Nanobody design against a DUF971 domain

The chemical problem here is to grip exposed β-strands and their adjoining loops, a surface where backbone hydrogen-bonding groups, charged side chains and small nonpolar patches lie close together. The target is a DUF971 domain-containing protein from the Bacteroidota/Chlorobiota group, and the binder is a nanobody. Every structure below is a model, and every effect on binding is calculated, not measured.

Target sequence: MEPIEIKRVDNDKLFIKWLDGLSSTVTLKDLRDNCPCASCQGEQVGFKKFEPVKLEVHNPAKYELKSIEPVGNYAIRIIWGDGHDTGIYSFEHLRFVMEKFAIK

Starting nanobody: QVQLQESGGGLVQAGGSLRLSCAASGSFFRIALADWDRQAPGKQRELVATIFPSGGTSYADSVKGRFTISRDNAKNTVYLQMNSLKPEDTAVYYCNAWIQLSEDTLRLYWGQGTQVTVSS

Folding the sequences together gives this model.
């Protein structure tokens, strides 16, 4: 199913209007927590199993949407405020996340 | 309000050439991705060509080597250069585009179409 509009609303949510007439809104937190990239899905990226001890609290930029861009005719890439940009959200994945986590 | 307007259609003899233009007007950041589709009478709409945000392109097999999609970002215009036209290329040609309205908003727009008629 294809989207026809994708936009940030209320600074903390993503809205999608779909070709079939459905409109869905999900928090950016839920969208980031469901990022499809290998590192966000818990797959290790080579040479470290544990990060060093970090003296940082949750980075609020992690859940800030900086920009979105199309990838082919089947997905979008989300660029997050913390610089994370490896998540390519297929329209199928977006529909799944929207159906599972949508705000009513 | 963003609008897409096709132009450049018309009547042409087989073997001839036309260049279609799709101009985006209104307030927006850029054309992110654009397609040309066509629909001949009594047939289903078919994808002809795509230009991706990277600048890469894709074509239907029926038009490869004859048609070229391109864009001029300064003019917010997408083009379809159609060479070696055949009667089977006769159709209404539609421009579709994902428009980046702002850094955080994408919206799909459709043009109204422009007629191309290729006589034998």

Residues are numbered sequentially along each chain, not by an antibody scheme. In the starting model, the binder's CDR3 loop pairs with the target's backbone at Ile4, Ile6, Arg8 and Ile68, while CDR1 and CDR2 rest against target Pro70, Gly72 and Asn73. Each variant is made from, and compared with, the best design so far, initially this one.

Variant 1. Phe29Ala+Trp98Tyr outperforms the start in silico and is carried forward. Position 29, in CDR1, has no lasting target contact as either residue. In CDR3, Trp98 lies against target Pro3 and Ile4, whereas Tyr98 hydrogen-bonds to the Pro3 backbone. That bond may compensate for reduced packing, but neither substitution can be credited separately.

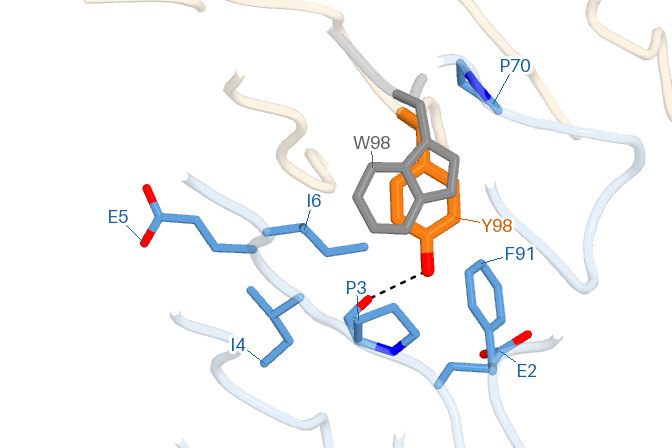
Trp98Tyr near target Pro3 and Ile4, with the old side chain gray, the new one orange and target residues blue. Each close-up shows one of several predicted models, with close polar atoms joined by dashes; the description keeps to bonds found in a majority of the models.

Variant 2. Leu33Ala+Thr105Val+Leu108Thr is predicted to be very damaging. Shortening Leu33 in CDR1 removes its contact with target Asn73. In CDR3, Val105 still touches target Lys7, and Thr108 keeps the backbone pairing with target Ile4 while adding a hydrogen bond there. Smaller side chains at 33 and 108 may bury less surface, though the contacts hardly explain so large a loss.

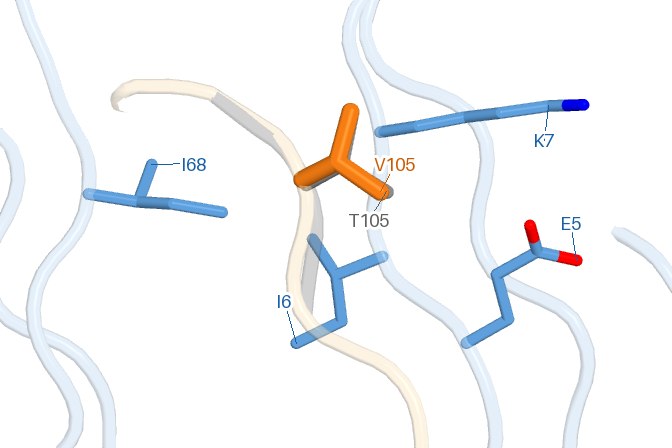
Thr105Val beside target Glu5 and Lys7.

Variant 3. Gln100Leu+Asp104Pro+Thr105Phe, all in CDR3, is expected to hurt badly. Leu100 cannot make the glutamine's hydrogen bond to the backbone of target Ile68. Pro104, lacking both an amide hydrogen and a charge, gives up the backbone bond and salt bridge to target Arg8. Its new packing on target Leu65 and Ile68, and that of Phe105 on target Glu5, seem poor compensation.

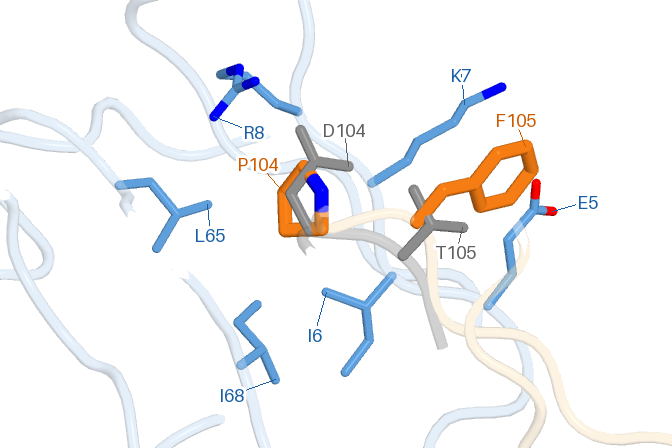
Asp104Pro+Thr105Phe among target Glu5, Lys7, Arg8 and Leu65.

Variant 4. Leu108Lys is predicted to be advantageous and becomes the best design so far. Like leucine, lysine packs on target Ile4 and pairs with its backbone, but it also forms a salt bridge with target Glu2, which binder Tyr98 now contacts too. A long chain with a positive tip plausibly suits a nonpolar patch bordered by acid.

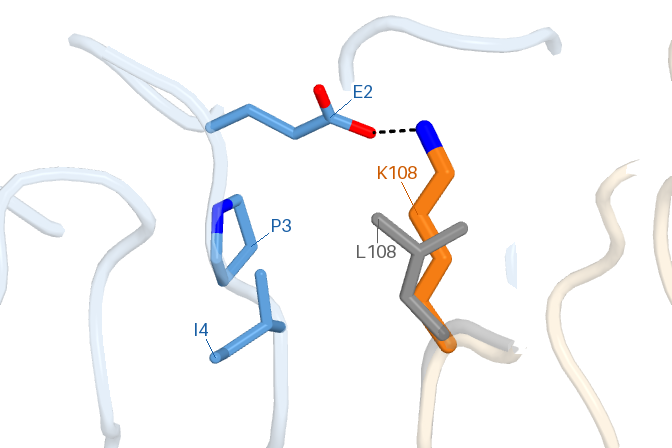
Leu108Lys with target Glu2, Pro3 and Ile4.

Variant 5. Asp104Glu+Leu106Val is predicted to bind more weakly. Glu104 preserves the bonds to target Arg8 and also reaches target Leu65. Val106 keeps the backbone bond to target Ile6 and the contact with Pro70, but loses the leucine's packing on Ile68. The shorter side chain may be the cost, although the longer acid cannot be ruled out.

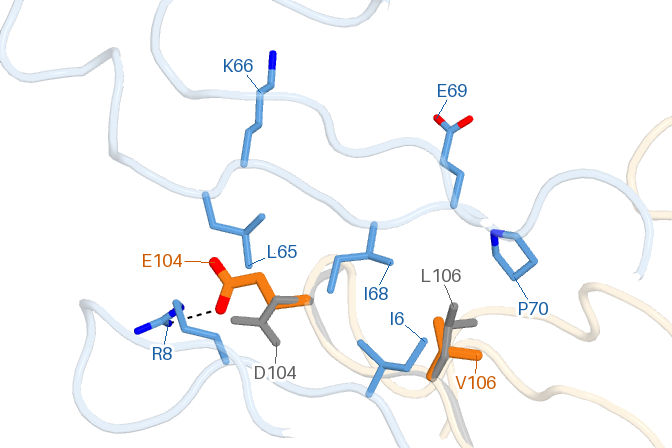
Asp104Glu+Leu106Val near target Ile6, Arg8, Ile68 and Pro70.

Variant 6. Glu103Arg+Leu106Tyr underperforms severely in silico. The complex can no longer be modelled reliably, so the new contacts are unknown. Binder Glu103 had touched target Ser67 and paired with the Ile68 backbone, while Leu106 sat against target Ile68 and Pro70. Reversing the charge near target Lys66, or crowding the leucine's site with a ring, could each be responsible.

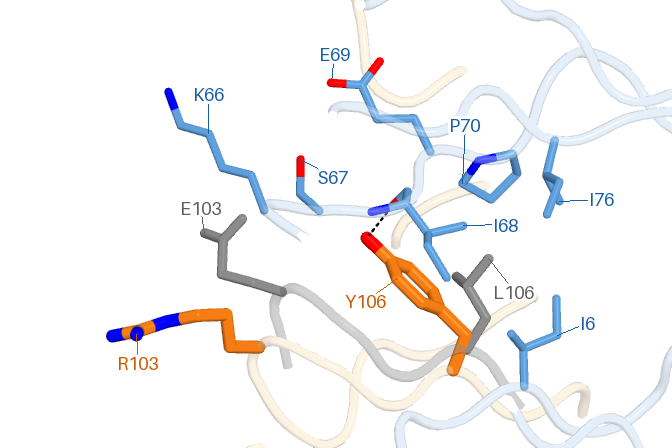
Glu103Arg+Leu106Tyr with target Lys66, Ser67, Ile68 and Pro70.

Variant 7. Leu33Gln+Tyr98Trp+Thr105His is expected to help and is carried forward. Where Leu33 merely touched target Asn73, Gln33 hydrogen-bonds to it and to the Gly72 backbone, and packs on Pro70. The restored Trp98 trades the tyrosine's polar bonds for packing on target Pro3, Ile4 and Pro70. His105 retains the threonine's contact with target Lys7 and adds packing and a hydrogen bond to Glu5. Any of these could contribute, and the gain comes although binder Lys108 lets go of target Glu2.

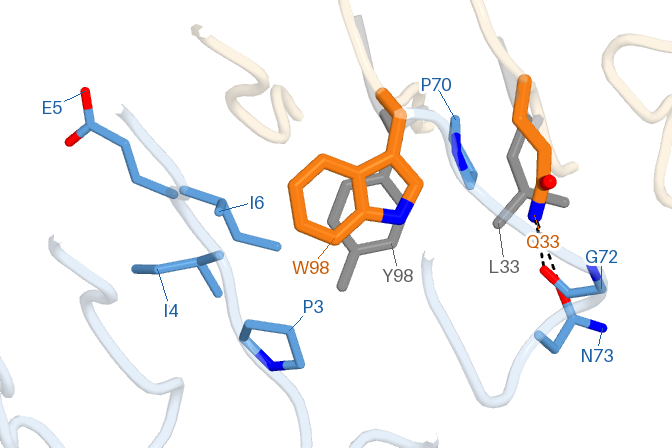
Leu33Gln+Tyr98Trp near target Pro3, Ile4, Pro70, Gly72 and Asn73.

Variant 8. Thr50Ile+Pro53Ser, in CDR2, is predicted to be tolerated, without gain, and is not kept. Position 50 only grazes target Asn73 with either residue. Ser53 loosens the proline's contact with target Pro70, and binder Gln33 loses its bond to Asn73, suggesting that neither interaction is essential.

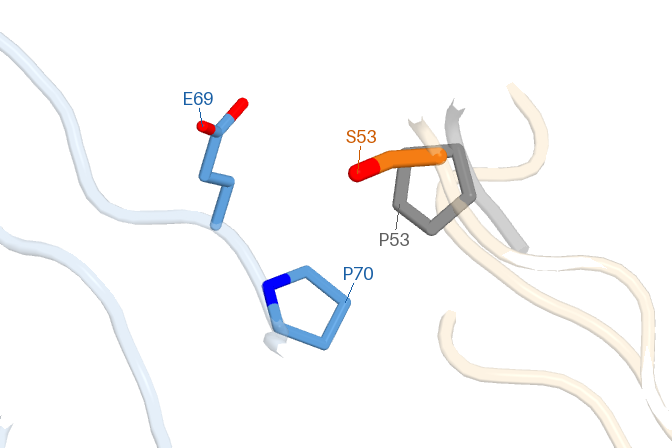
Pro53Ser beside target Glu69 and Pro70.

Variant 9. Gln33Asn+Phe52Tyr performs about equally in silico and is set aside. The shorter Asn33 only brushes target Gly72 and Asn73, without the glutamine's hydrogen bonds or Pro70 packing. In CDR2, Tyr52 covers target Gly72 as phenylalanine does. The glutamine's bonds may therefore be worth little, perhaps because water competes for them.

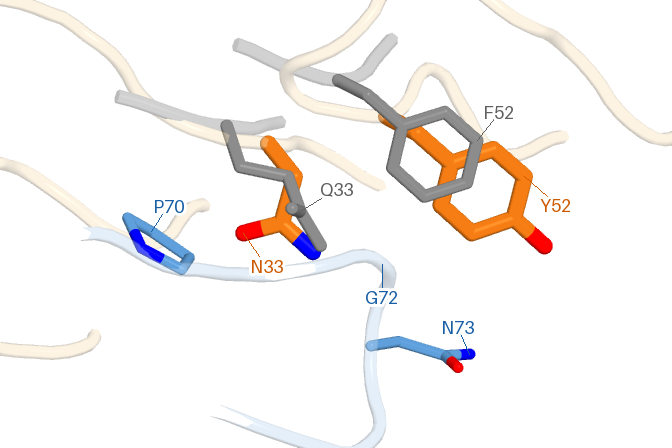
Gln33Asn+Phe52Tyr at target Pro70, Gly72 and Asn73.

Variant 10. Ala32Trp, in CDR1, is expected to hurt. The indole keeps the alanine's contact with target Pro70 and extends to Glu69, but binder Gln33 and Pro53 both come away from Pro70. The large ring probably props the neighbouring loops off the surface.

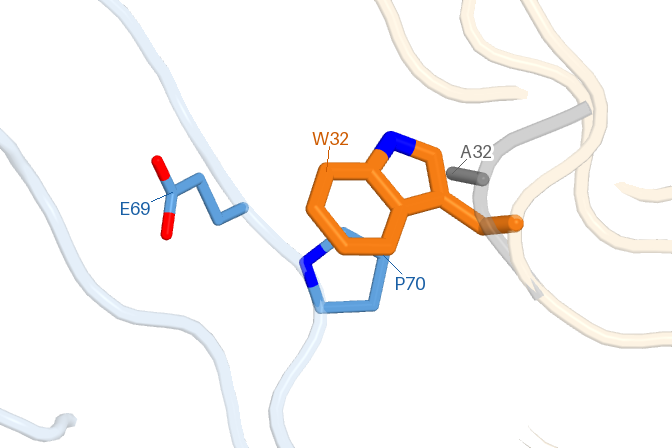
Ala32Trp against target Glu69 and Pro70.

Variant 11. Asp104His leaves predicted binding essentially unchanged and is not adopted. Histidine keeps the backbone bond to target Arg8, replaces the salt bridge with a hydrogen bond, and bonds to the backbone of target Leu65 and Lys66. A negative charge appears optional here.

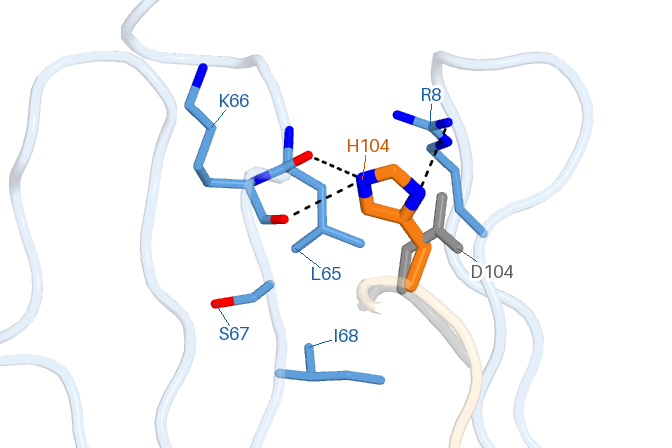
Asp104His with target Arg8, Leu65 and Lys66.

Variant 12. Phe52Tyr+Trp98Phe+Leu106Val is predicted to be tolerated but no better, so it is dropped. Tyr52 adds contact with target Asn73, while binder Gln33 loses its hydrogen bonds. Phe98 retains target Pro70 but releases Pro3 and Ile4. Val106 exchanges packing on target Ile68 and Glu69 for Ile6. Valine is thus acceptable in this setting, which weakens the case against it in variant 5.

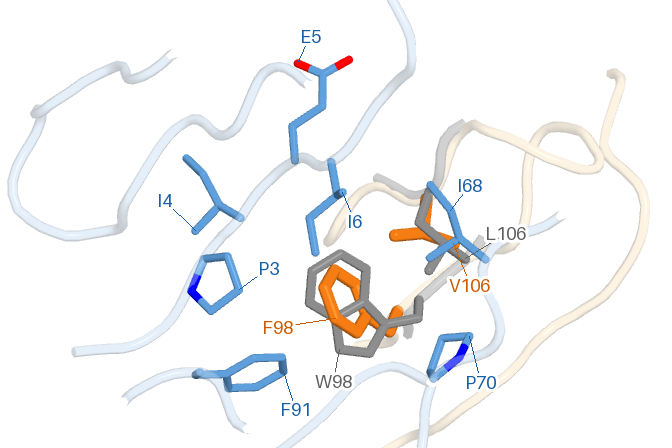
Trp98Phe+Leu106Val near target Ile4, Ile6, Ile68 and Pro70.

Variant 13. Phe52Trp underperforms in silico. The larger ring touches target Asn73 as well as Gly72, and binder Gln33 slips off target Pro70. Tolerated variants also lose that contact, so it is not a sufficient explanation; the indole may simply be too bulky for this loop.

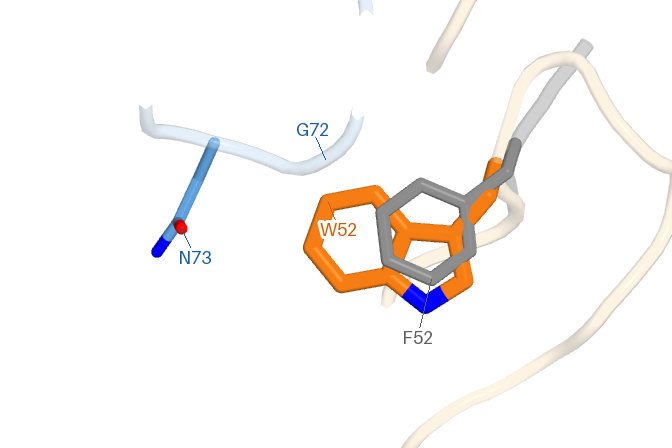
Phe52Trp over target Gly72 and Asn73.

Variant 14. Asp35Gln+Trp98Asn+Arg107Trp is predicted to bind far more weakly. Position 35, in CDR1, remains at the fringe of target Asn73. Asn98 scarcely reaches target Pro70 and abandons Pro3 and Ile4. In CDR3, Trp107 still lies on target Glu5 but lacks the arginine's complementary charge. Losing the ring at 98, the charge at 107, or both could account for the result.

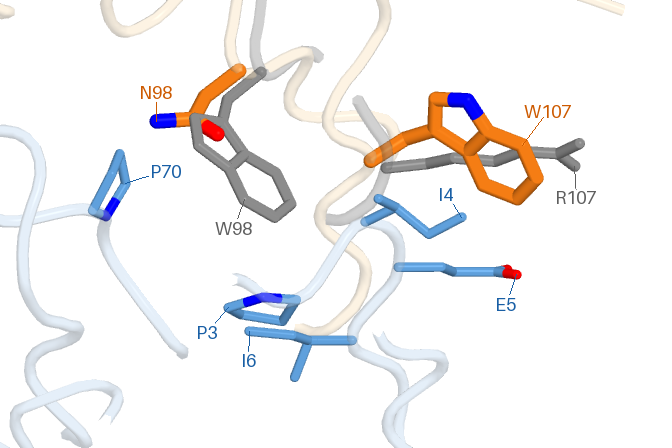
Trp98Asn+Arg107Trp near target Pro3, Ile4, Glu5 and Pro70.

Variant 15. Phe52Tyr+Glu103Asp+Lys108Arg is expected to make little difference and is not retained. Tyr52 stays on target Gly72, and Asp103 preserves the glutamate's contacts with target Ser67 and Ile68. Arg108 holds target Ile4 as lysine does and restores a salt bridge to Glu2. With no net gain, that bridge seems of limited value in this design.

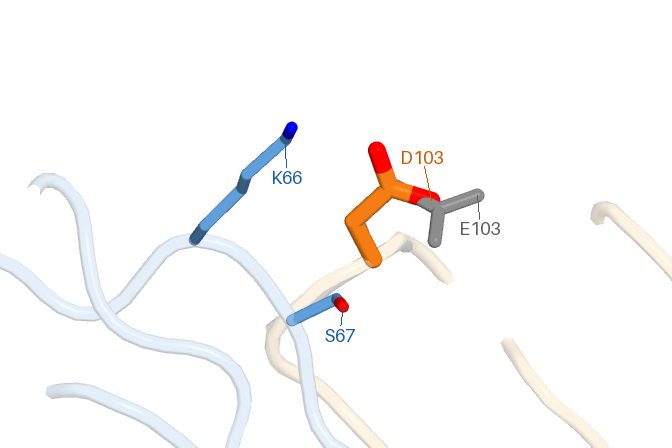
Glu103Asp beside target Lys66 and Ser67.

Variant 16. His105Thr is predicted to be severely damaging. Threonine still touches target Lys7 but loses both the packing and the hydrogen bond to Glu5. This isolated reversal shows that the model depends heavily on His105, probably because its polar ring spans both side chains, and suggests that it contributed much to variant 7.

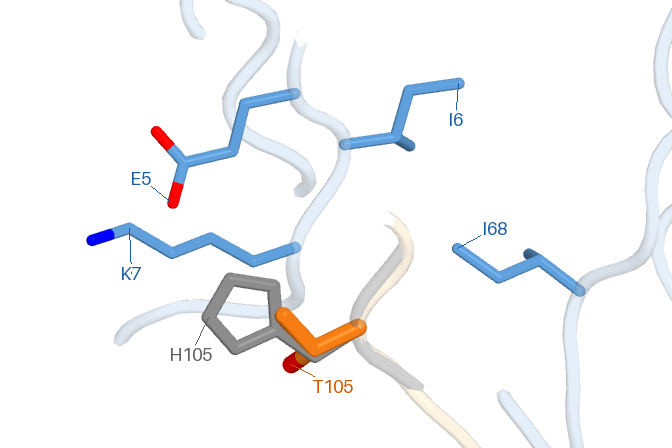
His105Thr between target Glu5 and Lys7.

Variant 17. Phe52Tyr+Asp104Asn is neutral in silico and is not kept. Tyr52 again rests on target Gly72. Asn104 loses the salt bridge to target Arg8 but keeps the backbone bond and packing, and adds contact with target Leu65. As with histidine, backbone pairing seems to matter more than charge.

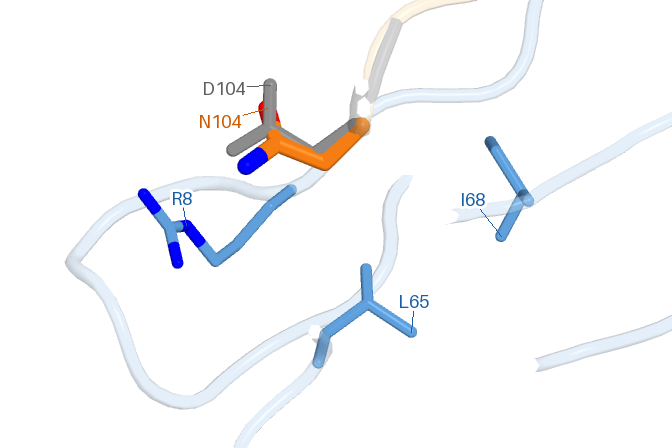
Asp104Asn near target Arg8, Leu65 and Ile68.

The best design overall is variant 7, which differs from the start by Phe29Ala+Leu33Gln+Thr105His+Leu108Lys. It is predicted to bind far more tightly than the starting nanobody, and its interface is modelled with confidence.

Final nanobody: QVQLQESGGGLVQAGGSLRLSCAASGSFARIAQADWDRQAPGKQRELVATIFPSGGTSYADSVKGRFTISRDNAKNTVYLQMNSLKPEDTAVYYCNAWIQLSEDHLRKYWGQGTQVTVSS

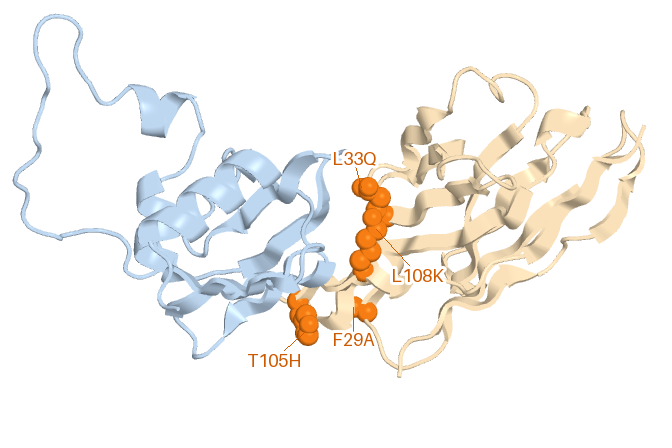
The final complex, with the target pale blue, the binder pale orange and side chains that differ from the start as orange spheres.

For this target, the predictions favor a CDR3 that pairs with the exposed backbone: binder positions 108, 106, 104 and 103 against target Ile4, Ile6, Arg8 and Ile68, respectively. The clearest side-chain preference is histidine at 105, reaching target Glu5 and Lys7. The models also favor an aromatic ring at 98, a medium aliphatic residue at 106 near target Pro70, and lysine or arginine at 108 over target Ile4. Position 104 accepts aspartate, histidine or asparagine, and 103 accepts either acid. Around target Pro70 to Asn73, alanine suits binder position 32, an amide suits 33, and phenylalanine or tyrosine suits 52.

The predictions argue against tryptophan at 32 or 52 and against returning 105 to threonine. Proline at 104, leucine at 100, arginine at 103, tyrosine at 106, asparagine at 98 and tryptophan at 107 also merit caution, although each appears only in a damaging combination and its own share is unknown.